# Side-chain changes in a minibinder against a WhiA domain-containing protein

Target sequence: MRRARETGQRTSAQAQQVLAELLASGRYPHWVAVLQHRVDHPTASLRELAQTMVPPMTKDAYAAQLRRALQTAQHHTREVTTS

Starting binder sequence: SRRERERTAILEFLDWFFTLADRAVAARKKAREEGDEEARREAEALIREQASRLREFREKHPEAAEELIRKIRELASDDPGAERVAREVLELVL

Backbone model:
Amino acid sequence: MRRARETGQRTSAQAQQVLAELLASGRYPHWVAVLQHRVDHPTASLRELAQTMVPPMTKDAYAAQLRRALQTAQHHTREVTTS
Amino acid sequence: SRRERERTAILEFLDWFFTLADRAVAARKKAREEGDEEARREAEALIREQASRLREFREKHPEAAEELIRKIRELASDDPGAERVAREVLELVL
Repeated sequence: MRRARETGQRTSAQAQQVLAELLASGRYPHWVAVLQHRVDHPTASLRELAQTMVPPMTKDAYAAQLRRALQTAQHHTREVTTS
Repeated sequence: SRRERERTAILEFLDWFFTLADRAVAARKKAREEGDEEARREAEALIREQASRLREFREKHPEAAEELIRKIRELASDDPGAERVAREVLELVL
């Protein structure tokens, strides 16, 4: 079953991983807030998350920022160097 | 290292940049749908602020600015409103 609840739980798990990485740096307050809200409400829809943000966001803005935060974690992980 | 500091500066800029871009998109929608001139002026101010900070970034980190601009385009590419805002900012700076 691919319902909003199952998608939200998977996205919440991704958000938890990314949130831990970003909190270690302490430098991305807006993406941290978006990710934390996802983690705090794993079964909420994107509409519900956006409406309950402080300050409230549109659904499209919340979804876009969540996507950007997740993409940034992928780039951050890939850009780690050993030298 | 310098490379690590520049990478961090890029990510901090992107977090801020897209927060302002989303606000500019929302303000433009409000201005269009409600005839709200204050919202139109807010969107214009946000775009000017984005351009100002991007100019500053380019002055401080000229080599890293190329990567920053690529990432701005990449992260805006699937969001037409943000893509339009980003394009306008880049037109003011470049």

The target was a sporulation regulator WhiA C-terminal domain-containing protein from Mycolicibacterium. The 94-residue binder initially met it at two patches: target R27, Y28, H30 and W31, and a helical stretch from target R67 to E79. Binder helix 1 reached both patches, while helix 3 and the following loop contacted the second.

All structures and binding outcomes described here were computational predictions, not measurements. Each trial was compared with the best design up to that point, called the reference, and every change was made in the binder.

## Trial 1: D15->L

With D15->L in helix 1, predicted affinity fell sharply, and the change was dropped. The aspartate had rested against target Y28, H30 and W31, hydrogen bonding to the H30 side chain and the backbone of H30 and W31. A leucine side chain cannot form such bonds, and the variant could not be placed reliably on the target.

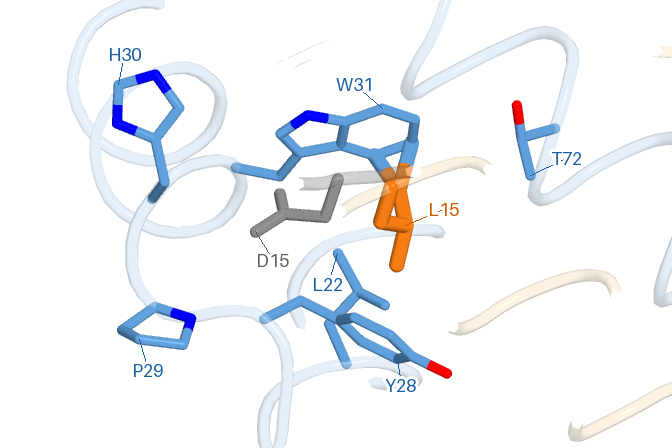
D15->L, with the old side chain in gray, the new one in orange, and target residues including Y28, H30 and W31 in blue. Dashes in these pictures mark polar contacts in a single prediction; only those that persist from model to model count as bonds in the text.

## Trial 2: L11->M and D15->E

Combining L11->M and D15->E left predicted affinity about the same, so the reference stood. Methionine covered target Y28 and T72 as leucine had. Glutamate lost the bond to the target H30 side chain but kept the backbone hydrogen bonds, suggesting room for a longer acid.

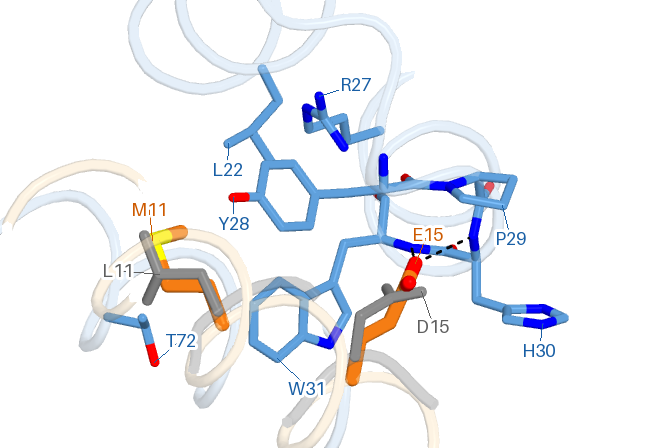
L11->M and D15->E beside target Y28, H30, W31 and T72.

## Trial 3: T19->S

The helix 1 change T19->S raised predicted affinity and was carried forward. Both residues lay against target H30, so the contacts did not explain the gain. Serine keeps the hydroxyl without threonine's methyl group and may have fitted more easily.

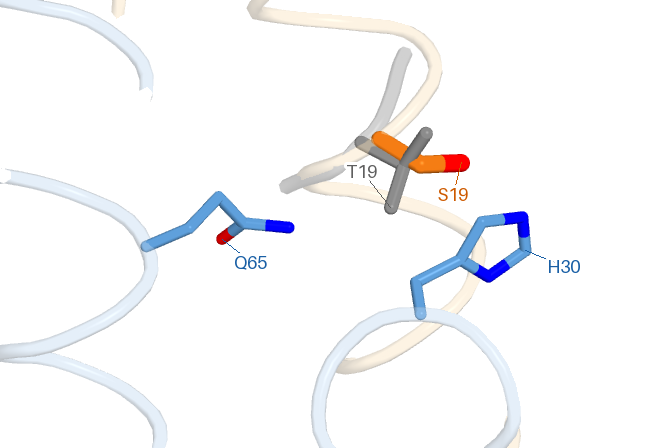
T19->S near target H30 and Q65.

## Trial 4: D15->I and W16->Y

The variant with D15->I and W16->Y was expected to be a much weaker binder and was discarded. No dependable bound structure emerged. Binder W16 had only grazed target H30, so a nonpolar residue at position 15 was the likelier cause, as in trial 1, although the changes were not separated.

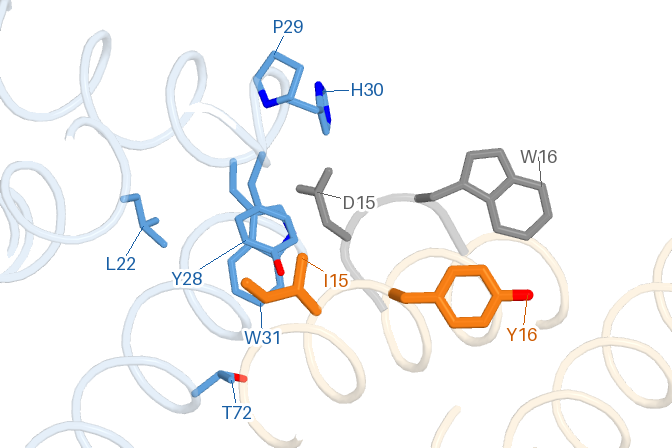
D15->I and W16->Y with target Y28, H30 and W31.

## Trial 5: R7->F and S19->A

Predicted affinity decreased greatly with R7->F and S19->A, and neither was kept. These helix 1 changes removed the charge that had paired with target E79 and the hydroxyl beside target H30. The binder's placement became uncertain, and either change could have been responsible.

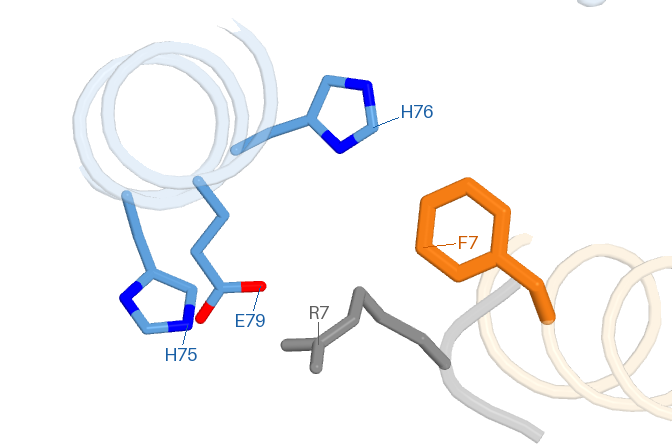
R7->F, overlaid on the reference pose, near target H75, H76 and E79.

## Trial 6: D22->Q

D22->Q in helix 1 made little difference to predicted affinity and was not adopted. A salt bridge to target R68 gave way to packing against target A61 and Q65. Either the bridge contributed little or the new contacts offset its loss.

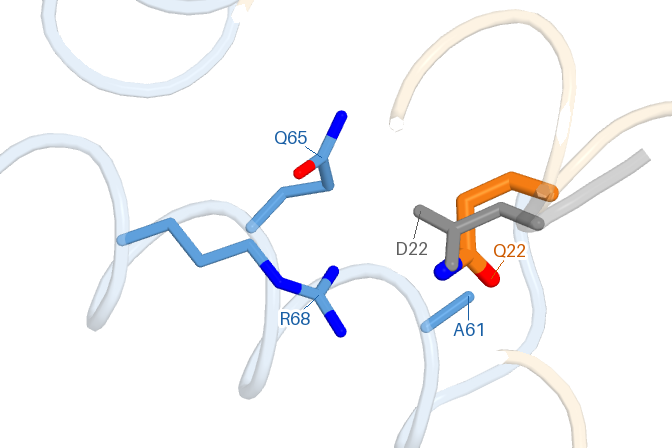
D22->Q among target A61, Q65 and R68.

## Trial 7: D15->M and F18->E

Together, D15->M and F18->E caused a large fall in predicted affinity and were rejected. No reliable complex was obtained. Methionine could not reproduce the aspartate's hydrogen bonds, while glutamate replaced a ring that had leaned on target R68 in the starting design. Their separate costs were unknown.

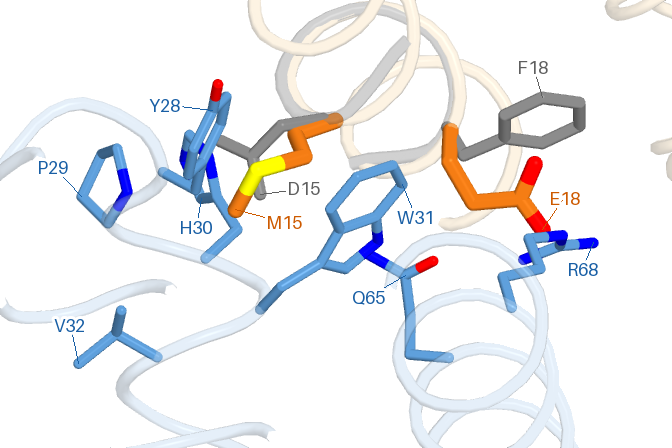
D15->M and F18->E, overlaid on the reference pose, with target H30, W31 and R68.

## Trial 8: L11->N and D15->V

L11->N with D15->V was expected to give a far weaker binder, and the reference was retained. The variant had no well-defined position on the target. Both changes plausibly mismatched their surroundings: a polar amide where leucine had covered target Y28 and T72, and a hydrocarbon where aspartate had bonded to the target backbone.

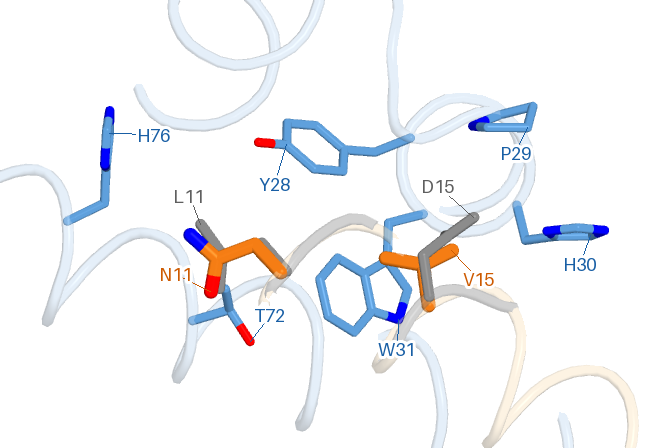
L11->N and D15->V, overlaid on the reference pose, with target Y28, H30, W31 and T72.

## Trial 9: T8->I and Q50->G

Predicted affinity increased with T8->I in helix 1 and Q50->G in helix 2, and both entered the reference. Position 8 stayed against target R27, and position 50 had no lasting target contact before or after. Binder S19 and D22 gained hydrogen bonds to target H30 and Q65, respectively. Isoleucine may have suited the arginine's aliphatic stem, but neither change was tested alone.

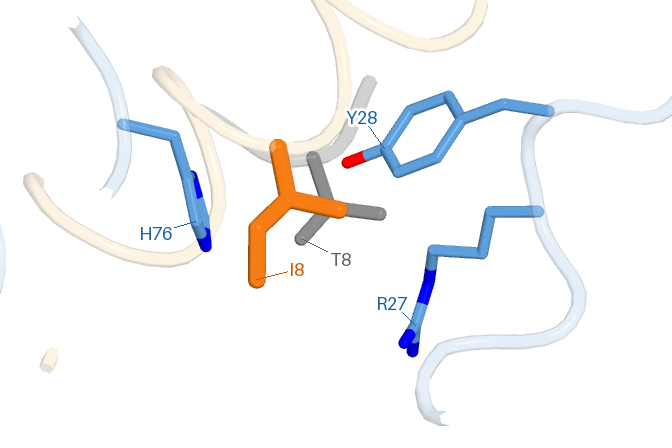
T8->I beside target R27, Y28 and H76.

## Trial 10: S19->L

After S19->L, predicted affinity fell steeply, so serine stayed. Leucine still touched target H30, but that histidine's side chain lost its hydrogen bonds to binder positions 19 and 15. Together with trial 3, this suggested a preference for a small polar residue here.

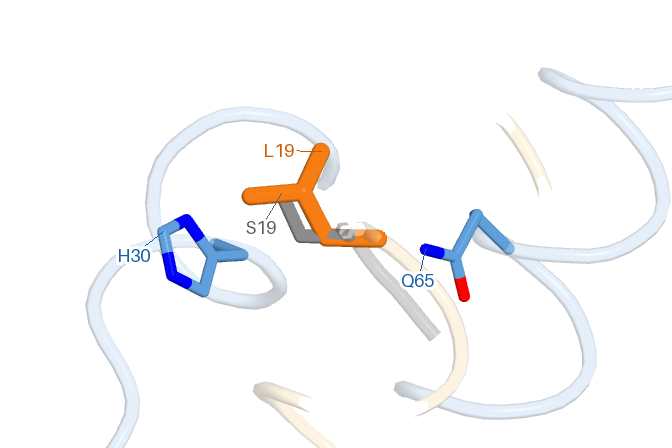
S19->L near target H30 and Q65.

## Trial 11: E12->W

E12->W in helix 1 greatly decreased predicted affinity and was dropped. Tryptophan still touched target R27 but lost the salt bridge to it and the contact with target Y28. Binder I8 also parted from target R27, and binder D22 lost its bond to target Q65. Aromatic bulk apparently could not replace the charge pair.

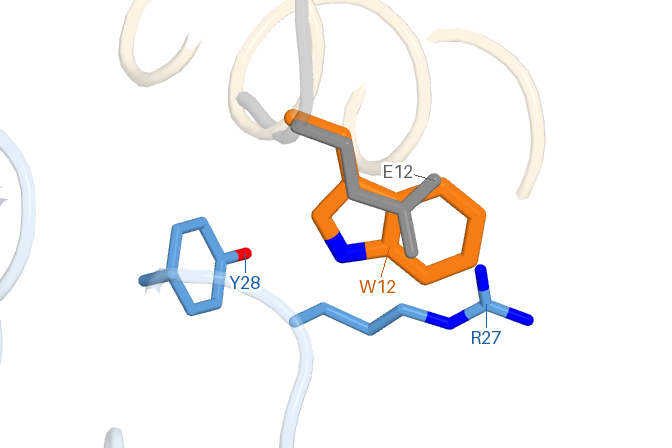
E12->W with target R27 and Y28.

## Trial 12: L11->M and L14->M

The design carrying L11->M and L14->M was expected to be a weaker binder and was set aside. Position 11 still met target Y28, T72 and H76, and position 14 still met target W31, although binder D22 lost its hydrogen bond to target Q65. The local contacts offered no explanation, but flexible methionines may have cost more to hold in place.

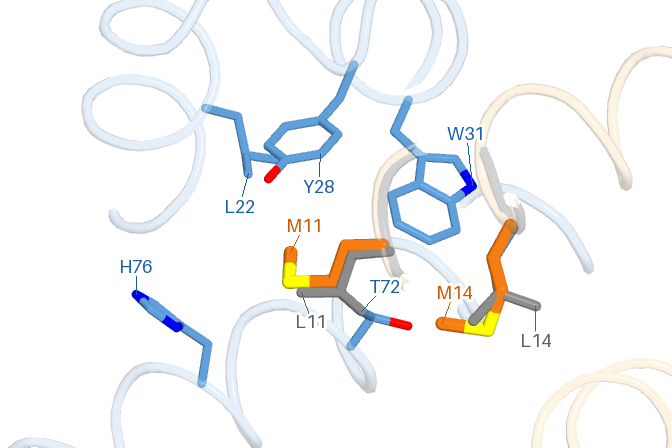
L11->M and L14->M among target Y28, W31, T72 and H76.

## Trial 13: D22->S and L75->W

With D22->S in helix 1 and L75->W in helix 3, predicted affinity rose, and both were carried forward. Tryptophan kept leucine's packing and backbone hydrogen bond with target R68, and its larger ring also reached target W31 and Q71. Serine preserved the hydrogen bond to target Q65 and added contact with target P55.

Elsewhere, binder F18 replaced L14 against target W31, and binder L11 reached target H75. Binder R7 left target E79 for the backbone of target H75. This trial alone could not apportion the gain.

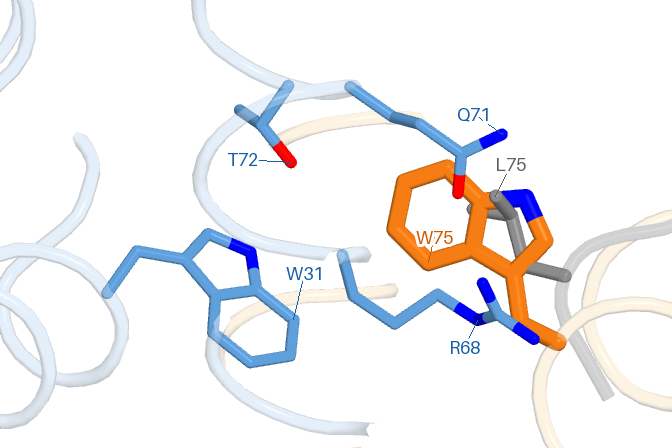
L75->W beside target W31, R68, Q71 and T72.

## Trial 14: F18->Y

Predicted affinity decreased with F18->Y in helix 1, and phenylalanine was retained. Tyrosine stayed on target W31 and also touched target Q65. However, binder R7 and W75 lost their hydrogen bonds to the target, and binder L11 left target H76. Accommodating the added hydroxyl may have shifted the wider interface.

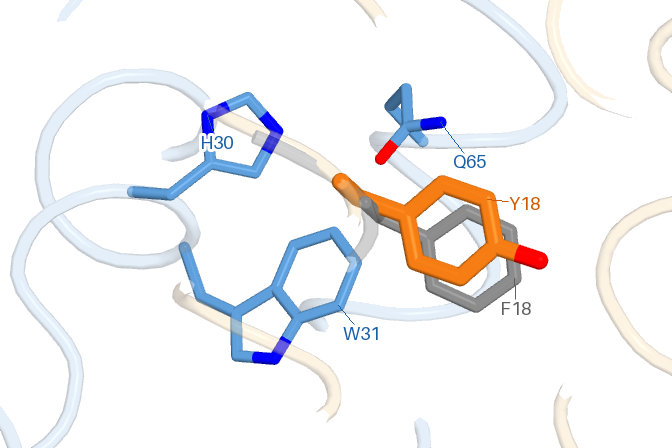
F18->Y near target H30, W31 and Q65.

## Trial 15: D15->E and W75->L

Pairing D15->E with W75->L was expected to yield a much weaker binder, and neither was adopted. Glutamate maintained the bonds to the backbone of target H30 and W31, whereas leucine no longer reached target W31 or Q71. Binder F18 also lost contact with target W31. The contacts pointed to position 75 without isolating it.

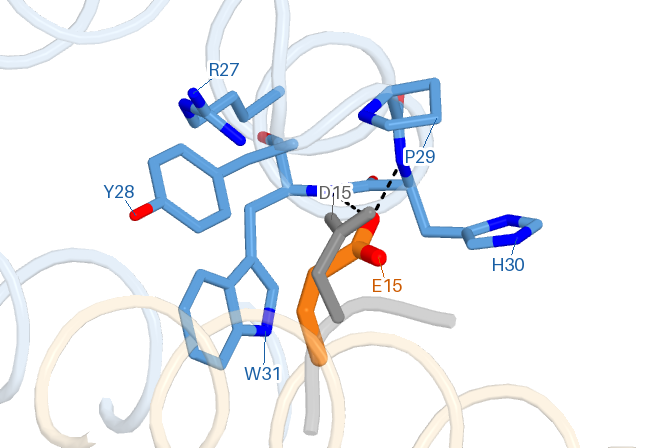
D15->E with target Y28, H30 and W31.

## Trial 16: E4->A and D15->G

E4->A and D15->G, both in helix 1, left predicted affinity essentially level, and the reference stood. Glycine gave up the aspartate's hydrogen bonds and only brushed target H30 and W31. Position 4, previously without a stable contact, lightly touched target E79 and S83. Binder R7 regained its salt bridge to target E79, which may have compensated. The aspartate was thus dispensable in this combination, suggesting that the earlier hydrophobic replacements did harm partly by burying polar target backbone.

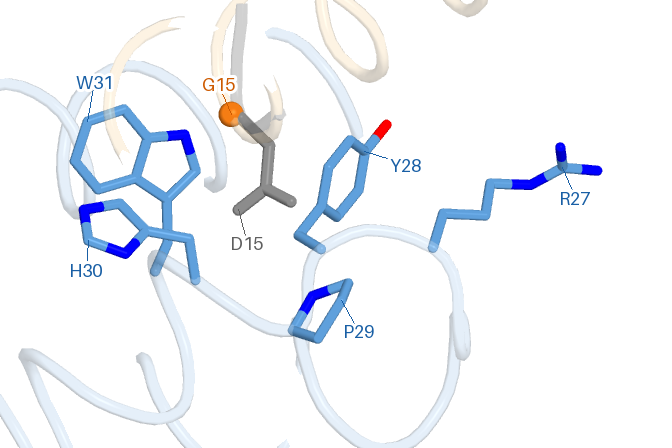
D15->G beside target Y28, H30 and W31.

## Trial 17: D79->L

A large decrease in predicted affinity followed the loop change D79->L, which was discarded. Leucine kept the contact with target A61 and added target A64, so lost packing at this position was no explanation. The acid may have complemented the positive charge of target R67 and R68, or supported the loop's shape.

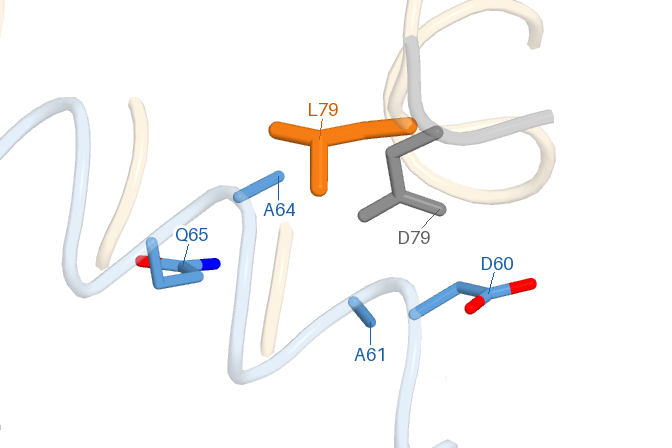
D79->L near target D60, A61, A64 and Q65.

## Trial 18: W75->L

On its own, W75->L made predicted affinity fall sharply, so tryptophan stayed. Leucine retained the interactions with target R68 but lost those with target W31 and Q71. Because binder S22 was unchanged, this isolated the value of the tryptophan, which probably came from its broad ring spanning both target patches.

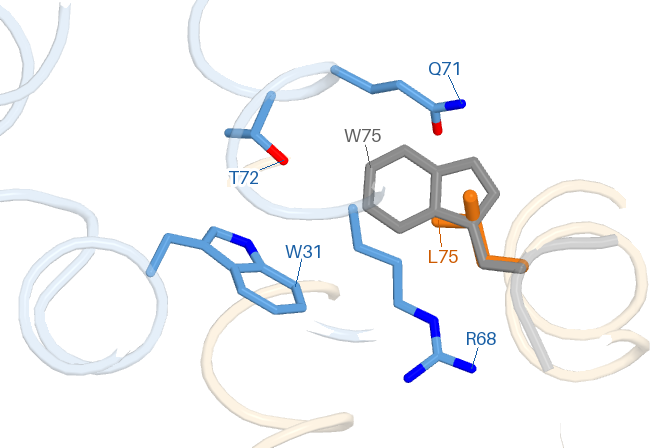
W75->L with target W31, R68, Q71 and T72.

## Final design and interface preferences

The best design came from trial 13 and carried T8->I, T19->S, D22->S, Q50->G and L75->W. It was expected to be a much stronger binder than the starting design, and its interface was predicted with confidence.

Final binder sequence: SRRERERIAILEFLDWFFSLASRAVAARKKAREEGDEEARREAEALIREGASRLREFREKHPEAAEELIRKIREWASDDPGAERVAREVLELVL

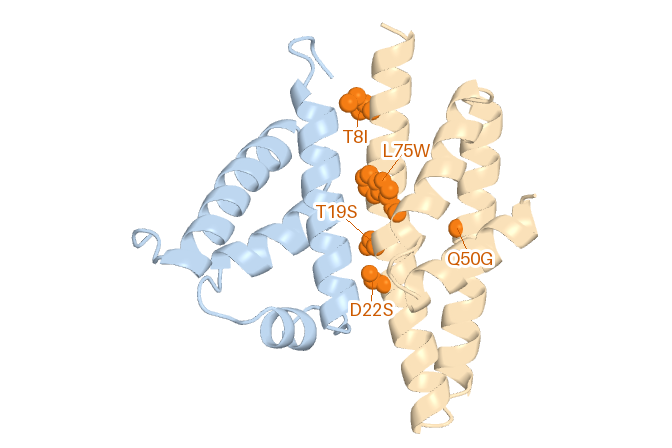
The final complex, with the target in pale blue, the binder in pale orange and the side chains that differ from the start as orange spheres.

Single changes showed that the predictions favored binder W75 across target W31, R68 and Q71, an acidic E12 against target R27, and a small, polar S19 beside target H30. They also favored phenylalanine over tyrosine at binder position 18 and aspartate over leucine at 79. At position 15, either acid bonded to the backbone of target H30 and W31, although glycine was tolerated alongside E4->A. Support was less direct for hydrophobic residues at binder positions 8, 11 and 14, while position 22 accepted several polar side chains.

The predictions disfavored leucine at binder positions 19, 75 and 79, tryptophan at 12, and every variant with a sizeable nonpolar residue at 15. Overall, they favored a large aromatic group bridging the two target patches, with polar or acidic side chains kept beside target H30 and the interface arginines.